# Nanobody mutations against a bacterial HPt domain-containing protein

The target is a bacterial HPt domain-containing protein.

Target sequence: MEERRFKVYVDSELSEIVPVFLSNRRKDIELISRALESEDFESIKRVGHMMKGSGGGYGFDFITDLGRKIEEAAGKRDEVRVRRYMEELLLFLDTVEVVYR

Starting nanobody, numbered sequentially along the chain: DVQLVESGGGSVQAGGSLRLSCAASGRTSSIYETAWFRQAPGKEREFVVAILVKYGRASYADSVKGRFTISVDNAKDTVYLQMNSLKPEDTAVYYCAALSFDEERGKFRLYWGLGTQVTVSS

Predicted structure:
Amino acid sequence: MEERRFKVYVDSELSEIVPVFLSNRRKDIELISRALESEDFESIKRVGHMMKGSGGGYGFDFITDLGRKIEEAAGKRDEVRVRRYMEELLLFLDTVEVVYR
Amino acid sequence: DVQLVESGGGSVQAGGSLRLSCAASGRTSSIYETAWFRQAPGKEREFVVAILVKYGRASYADSVKGRFTISVDNAKDTVYLQMNSLKPEDTAVYYCAALSFDEERGKFRLYWGLGTQVTVSS
């Protein structure tokens, strides 16, 4: 049985679209990884900005916070921090339990 | 509040094409994401495609990738779903849904249309 590290409470009205939202965050990780290889920090900054703007509406404050951190790190061209925050995002996505209420 | 009206459904033979429209009205500037879902008889409603309407970034279900294309006309507050190479398995009621920020409640709401029937005959 898998052990969940994060529990997030979400309005049950959103239950059909939350999986799509979370899947898109995995695509964000892929986009950032490619952008890092080409040193395209502007693209990373835009991804971080979008994550920051969307996470809170779904109840995913952790994603909002990571979006802000990624945006800030990309603005400083800080590859080490961007990779660290990407790893945090991946761990969150792999271990989050969504509880609808 | 946001209201959604689907159109463009109908009957087509396998291999054919249809174009669905989802026209939004009301507080359309608050729409963050529009999605298409579908429900075949006796099955649960399933995700088809979504688009972040202001960014134009789309996500497709694996079963429709390469055959379906979503697009946005922001001037008309309308989202389109071009469906090509249709299969009998695509037969379903197609629903438009919009994720929109409700400023009065301080949270996102998910609004649904009434659906449009797509029938693909073999």

All structures and effects on binding here are computational predictions, not measurements.

## 1. What does L99V do in CDR3?

It is predicted to strengthen binding over the starting design and becomes the current lead. The binder's Leu99 rests against target Tyr58, whereas the shorter valine meets target Ile17. A better hydrophobic fit may outweigh two losses: Arg57's hydrogen bond to the target's Asn24 backbone and Lys107's salt bridge to target Asp11.

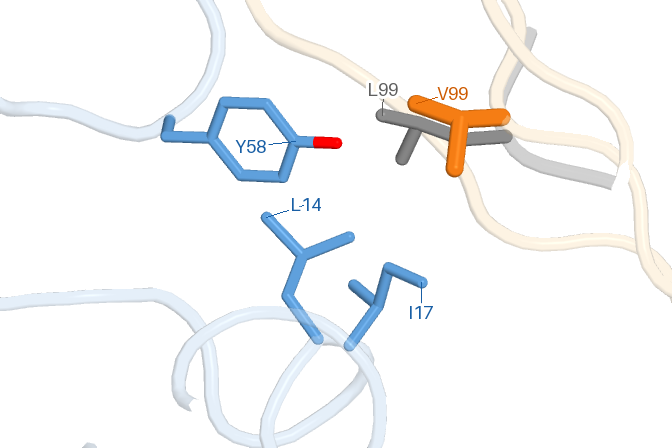
L99V beside target Leu14, Ile17 and Tyr58, with the old side chain gray, the new one orange and target residues blue. These views use one predicted model apiece and draw its polar contacts as dashes; the text goes by what most predictions agree on, which may be fewer bonds.

## 2. What comes of Y32H/T34I/A58T/G106K, spread across the three CDRs?

Predicted affinity rises, and all four mutations are carried forward. His32 hydrogen-bonds to target Ser54 as the tyrosine did, binder positions 34 and 58 make no lasting contact, and 106 only grazes the target. The contacts do not explain the gain, and no single mutation can be credited.

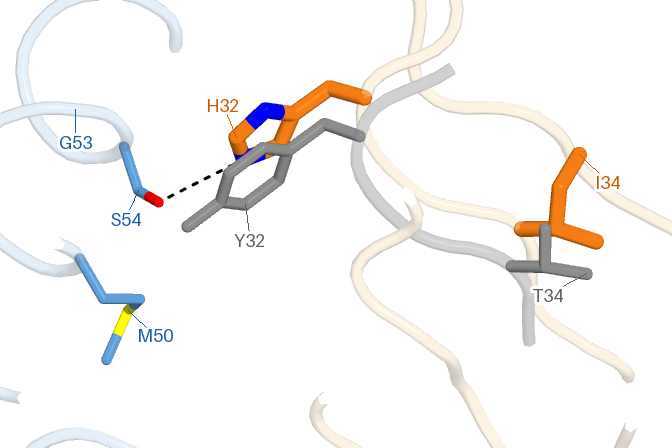
Y32H and T34I with target Met50, Gly53 and Ser54.

## 3. Does reversing a CDR3 charge with E103R matter?

It is expected to hurt. Neither side chain holds a target contact, yet two hydrogen bonds disappear: binder His32 to target Ser54, and the backbone link from binder Phe108 to target Gly57. The effect may be indirect, through the loop's shape.

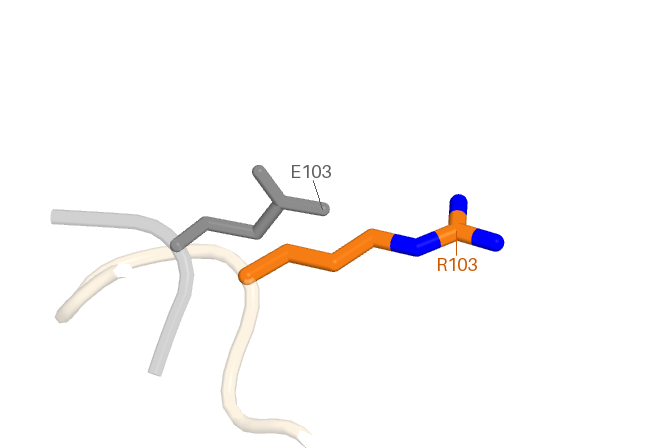
E103R, with no target residue near enough to draw.

## 4. What about removing the neighboring charge with E104A?

Computed binding is about the same, so the current lead stays. Neither glutamate nor alanine engages the target here, which suggests that this charge contributes little.

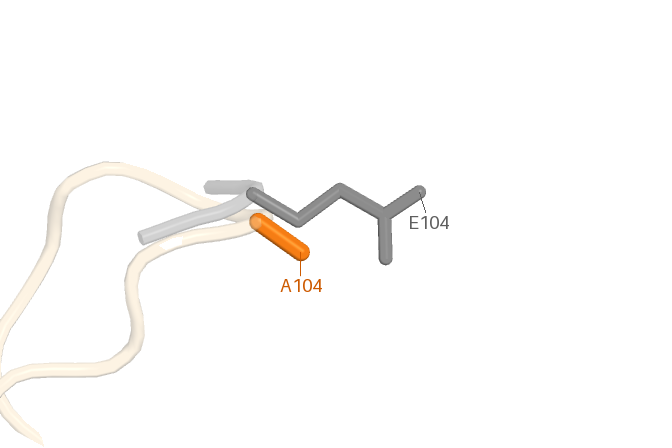
E104A, with no target residue within drawing range.

## 5. How does A35Y fare in CDR1?

Predicted affinity falls sharply. Alanine only brushes target Ile17, while tyrosine presses against both Ile17 and Val20. Meanwhile binder His32 leaves target Ser54, and framework Phe37 leaves target Glu16. The large ring probably acts as a wedge, displacing existing contacts to make its own.

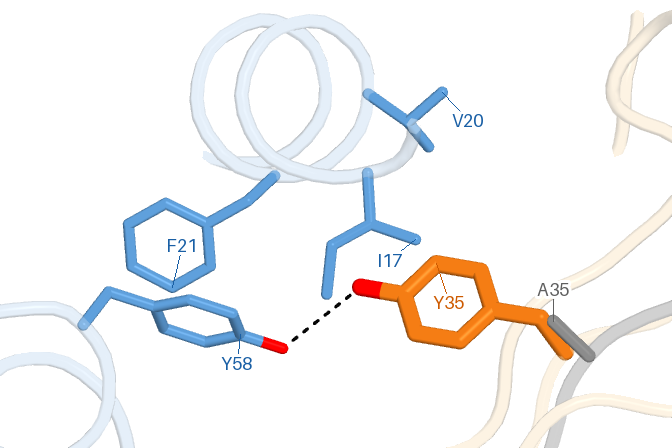
A35Y with target Ile17, Val20, Phe21 and Tyr58.

## 6. What happens with S59A in CDR2?

It is predicted to weaken binding greatly. The serine hydroxyl hydrogen-bonds to target Asn24, which alanine can touch but cannot bond with through its side chain. The bonds to target Ser54 and Gly57 also go. Although binder Tyr60 gains a backbone bond to target Lys27, this apparently cannot replace the small polar anchor.

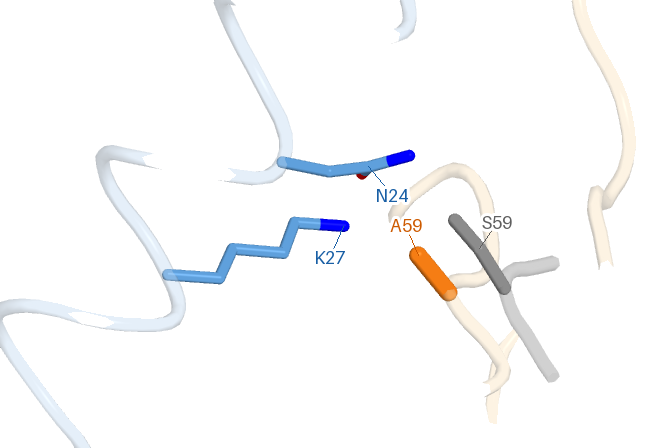
S59A with target Asn24 and Lys27.

## 7. What is the effect of R57F in CDR2?

Computed binding goes down steeply. Both side chains lie against target Met50, but only arginine forms a salt bridge with target Asp28. That pairing seems worth more than relief from the target's like-charged Arg25 nearby. The hydrogen bonds to target Ser54 and Gly57 are lost too.

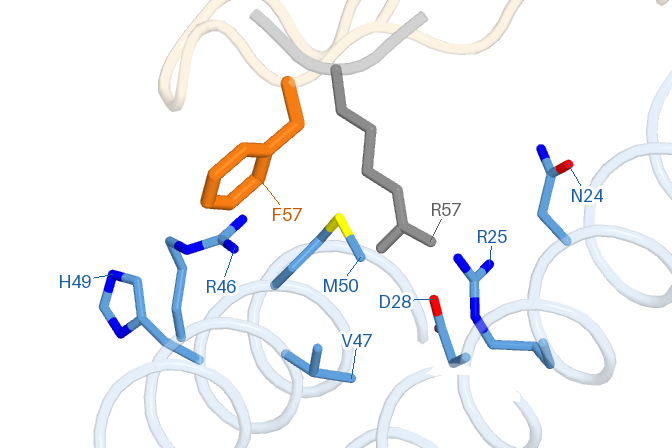
R57F amid target residues including Arg25, Asp28 and Met50.

## 8. How does H32N in CDR1 compare?

Predicted affinity falls. Histidine both nestles against and hydrogen-bonds to target Ser54, whereas asparagine merely skims target Gly57. Binder Phe108 also loses its bond to Gly57 and its contact with target Tyr58. Since tyrosine and histidine both reach Ser54, a polar ring may suit this spot better than a small amide.

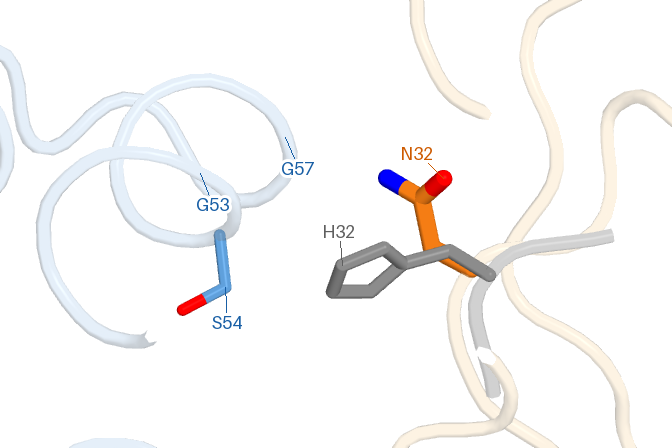
H32N with target Gly53, Ser54 and Gly57.

## 9. What does Y55L/K106E/F108I/L110A do to CDR2 and CDR3?

The set is expected to hurt badly. Leu55 still meets target Met50, and Glu106 has no stable partner. Ile108 lacks the backbone bond to target Gly57, while Ala110 keeps its backbone bond to target Glu13 but no longer reaches Leu14 or Ile17. Either loss could matter, though this candidate cannot separate them.

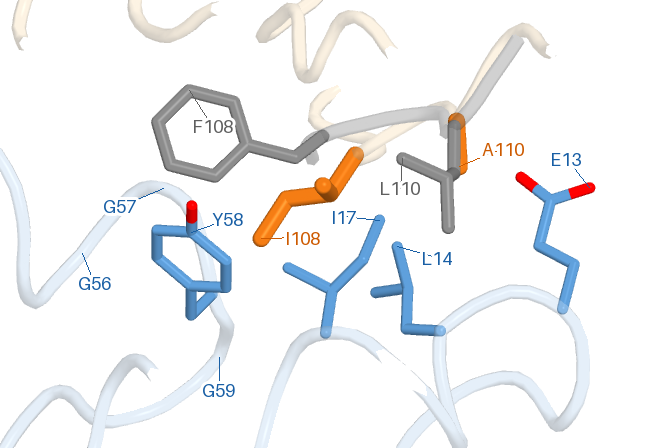
F108I and L110A with target residues including Glu13, Leu14, Ile17, Gly57 and Tyr58.

## 10. Where does H32L/T58A/V99L/L110D leave the design?

Computed binding drops far below the current lead's. No reliable binding arrangement emerges, so the new contacts are unknown. Plausibly, Leu32 forfeits the hydrogen bond to target Ser54, and Asp110 puts a negative charge beside the target's hydrophobic Leu14 and Ile17 and acidic Glu13. The other two mutations restore starting residues.

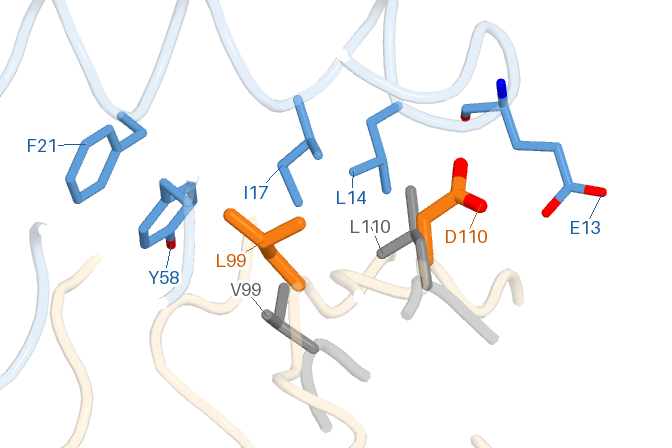
L110D and V99L with target Glu13, Leu14, Ile17, Phe21 and Tyr58.

## 11. How does L52V/R57V/F108Y/R109H turn out?

It is predicted to weaken binding substantially. In CDR2, Val52 falls short of target Met50, and Val57 gives up the salt bridge to target Asp28. In CDR3, Tyr108 loses the backbone bond to target Gly57, and His109 replaces a salt bridge to target Glu13 with a hydrogen bond. The R57F result makes position 57 a suspect, but the others may contribute.

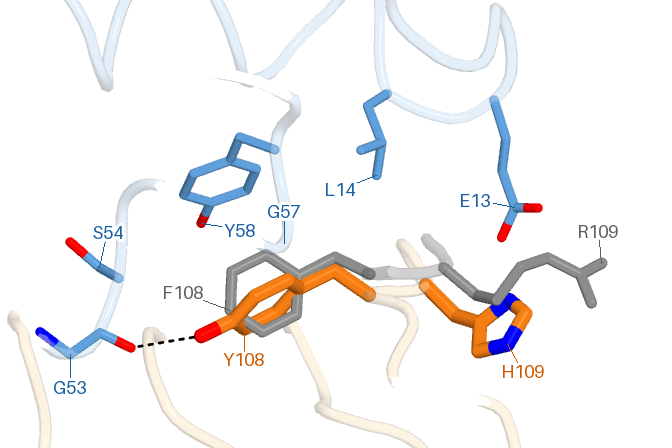
F108Y and R109H with target residues including Glu13, Leu14, Gly57 and Tyr58.

## 12. What does F108A do on its own?

Predicted affinity is essentially unchanged, and the current lead keeps Phe108. Alanine gives up the ring's packing against target Gly57 and Tyr58, but preserves the backbone bond to Gly57 and touches target Leu14. Binder Phe101 now covers Gly57 and Tyr58, probably compensating for the missing ring.

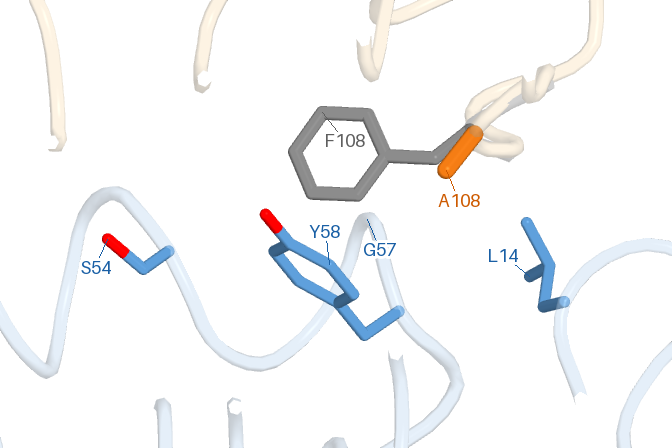
F108A with target Leu14, Ser54, Gly57 and Tyr58.

## 13. What follows from L52I/S59R/F101M/R109P?

Computed binding goes down heavily, and the binder cannot be placed with confidence. Bulky Arg59 may not fit where serine bonded to target Asn24, while Pro109 cannot form a salt bridge with target Glu13 and could distort CDR3. These remain guesses, and the roles of Ile52 and Met101 are unresolved.

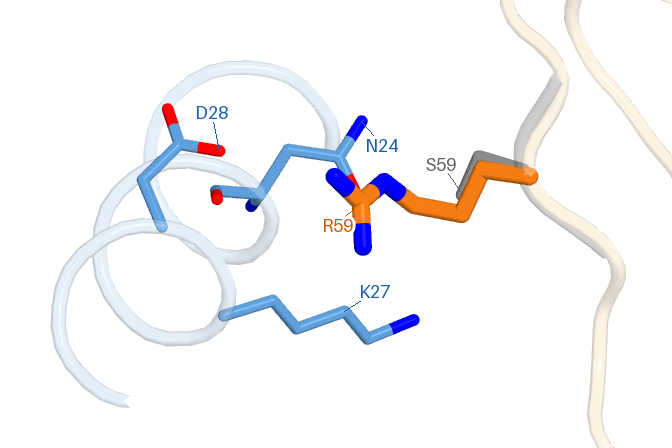
S59R laid onto the earlier design's pose, with target Asn24, Lys27 and Asp28.

## 14. What is the result of I34T/L52V/F101W/E104A?

Predicted binding holds about level, and the set is not adopted. Binder positions 34 and 104 still have no lasting target contact. Val52 loses touch with target Met50, while Trp101 gains contact with target Gly57. These changes may each be minor, or they may cancel.

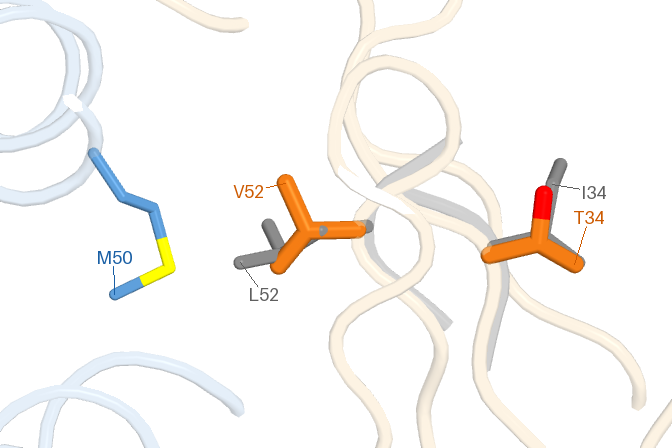
L52V and I34T with target Met50.

## 15. How does K106L in CDR3 play out?

It is expected to hurt. Lysine only grazes target Gly56, and leucine makes no lasting contact. Binder His32 also loses its bond to target Ser54, but the local contacts offer no clear reason why.

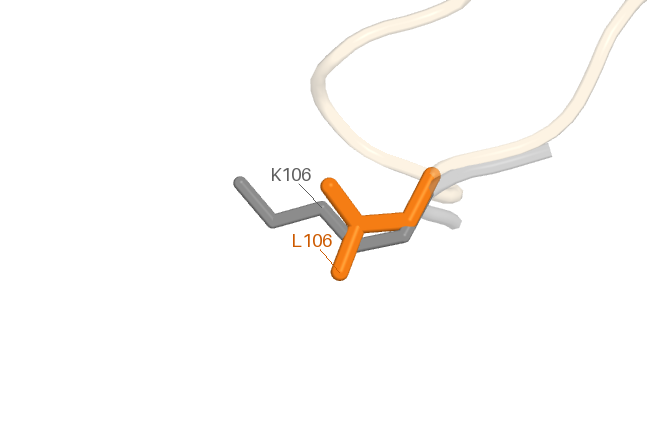
K106L, with no target residue close enough to show.

## 16. What about H32S/E33V/R57S/F101S?

Predicted affinity plunges, with no dependable picture of the complex. In the current lead, His32 and Glu33 hydrogen-bond to target Ser54 and Tyr58, Arg57 pairs with target Asp28, and Phe101 has no stable partner. Replacing three polar anchors together is a likely cause, though their shares are unknown.

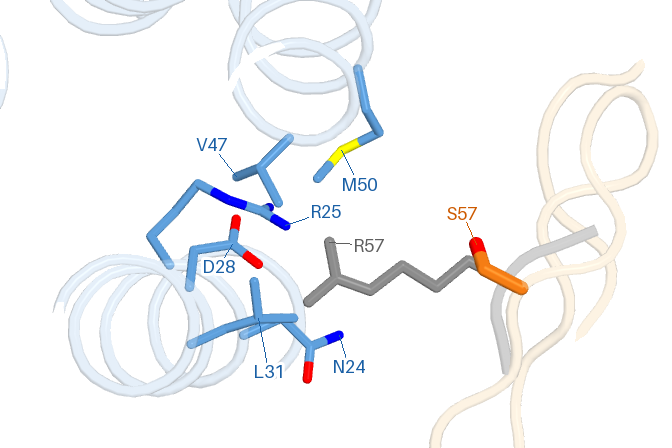
R57S laid onto the earlier design's pose, with target residues including Arg25, Asp28 and Met50.

## 17. What does a larger CDR2 ring do in Y55W?

Computed binding goes down. Tyrosine leans on target Met50, and tryptophan extends that contact to Gly53 and Ser54. Binder His32 switches its hydrogen bond to Ser54's backbone, and binder Phe108 loses its bond to target Gly57. The extra bulk seems to disturb the surrounding polar contacts.

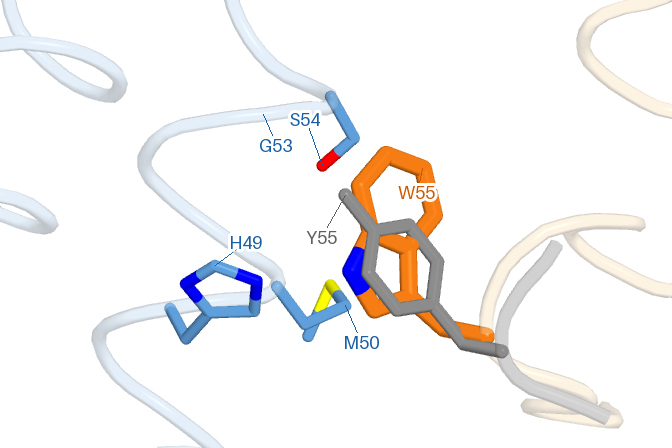
Y55W with target His49, Met50, Gly53 and Ser54.

## 18. How does L110V fare in CDR3?

It is predicted to strengthen binding and becomes the current lead. Valine retains the backbone bond to target Glu13 and the contacts with Leu14 and Ile17, and takes over packing against Glu13 from binder Arg109. Binder Trp112 now reaches target Ile17, and Lys107 meets target Gly59. A more compact hydrophobic side chain may let the loop settle closer.

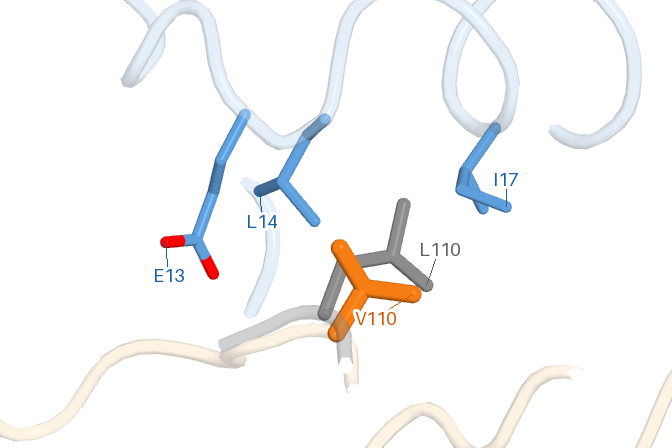
L110V with target Glu13, Leu14 and Ile17.

## 19. What happens when F108R adds a charge to CDR3?

Predicted affinity falls a long way. Arginine keeps phenylalanine's contacts with target Gly57 and Tyr58 and adds hydrogen bonds to the target backbone at Gly53, Ser54 and Gly56. However, binder His32 leaves Ser54, and binder Glu33 loses its bond to Tyr58. Arginine appears to compete with CDR1 for the same patch.

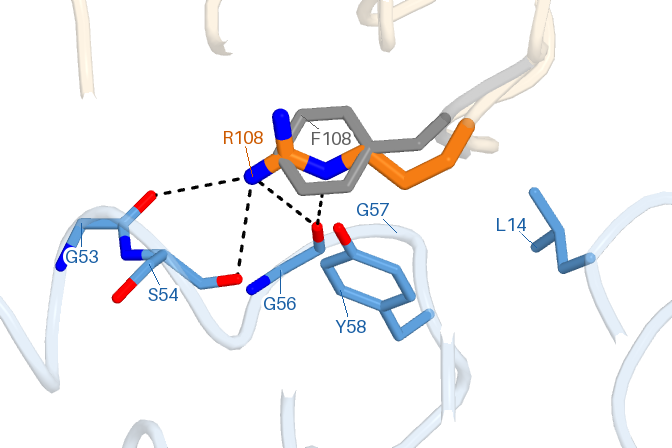
F108R with target Leu14, Gly53, Ser54, Gly56, Gly57 and Tyr58.

## Which design comes out best?

Candidate 18 does, carrying Y32H/T34I/A58T/L99V/G106K/L110V. Its predicted binding is far stronger than the starting design's, and its interface is modelled with confidence.

Final sequence: DVQLVESGGGSVQAGGSLRLSCAASGRTSSIHEIAWFRQAPGKEREFVVAILVKYGRTSYADSVKGRFTISVDNAKDTVYLQMNSLKPEDTAVYYCAAVSFDEERKKFRVYWGLGTQVTVSS

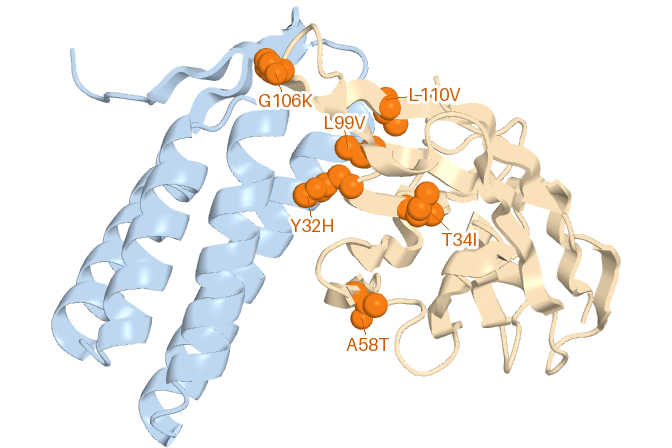
The final complex, with the target pale blue, the binder pale orange and side chains that differ from the start as orange spheres.

## What does this target want from a binder?

Around the target's Leu14, Ile17 and Tyr58, the predictions favor compact hydrophobic side chains, with valine preferred to leucine at binder positions 99 and 110. Framework Phe37, Phe47 and Trp112 cover the target helix bearing Glu16, Ile17 and Val20, while binder Leu52 and Tyr55 cover target Met50.

They also favor keeping the polar anchors: a small hydroxyl at binder position 59 for target Asn24, arginine at 57 for Asp28, and a polar ring at 32 for Ser54. Binder Glu33, Arg45 and Arg109 pair with target Tyr58, Glu16 and Glu13 respectively, though none is tested alone. At binder position 108, phenylalanine and alanine do about equally well, both keeping the backbone bond to target Gly57.

The predictions disfavor extra bulk at binder positions 35 and 55, arginine at 103 or 108, and leucine at 106. New contacts tend to be a poor trade when they disturb the existing hydrogen bonds to the target's glycine-rich stretch from Gly53 to Tyr58.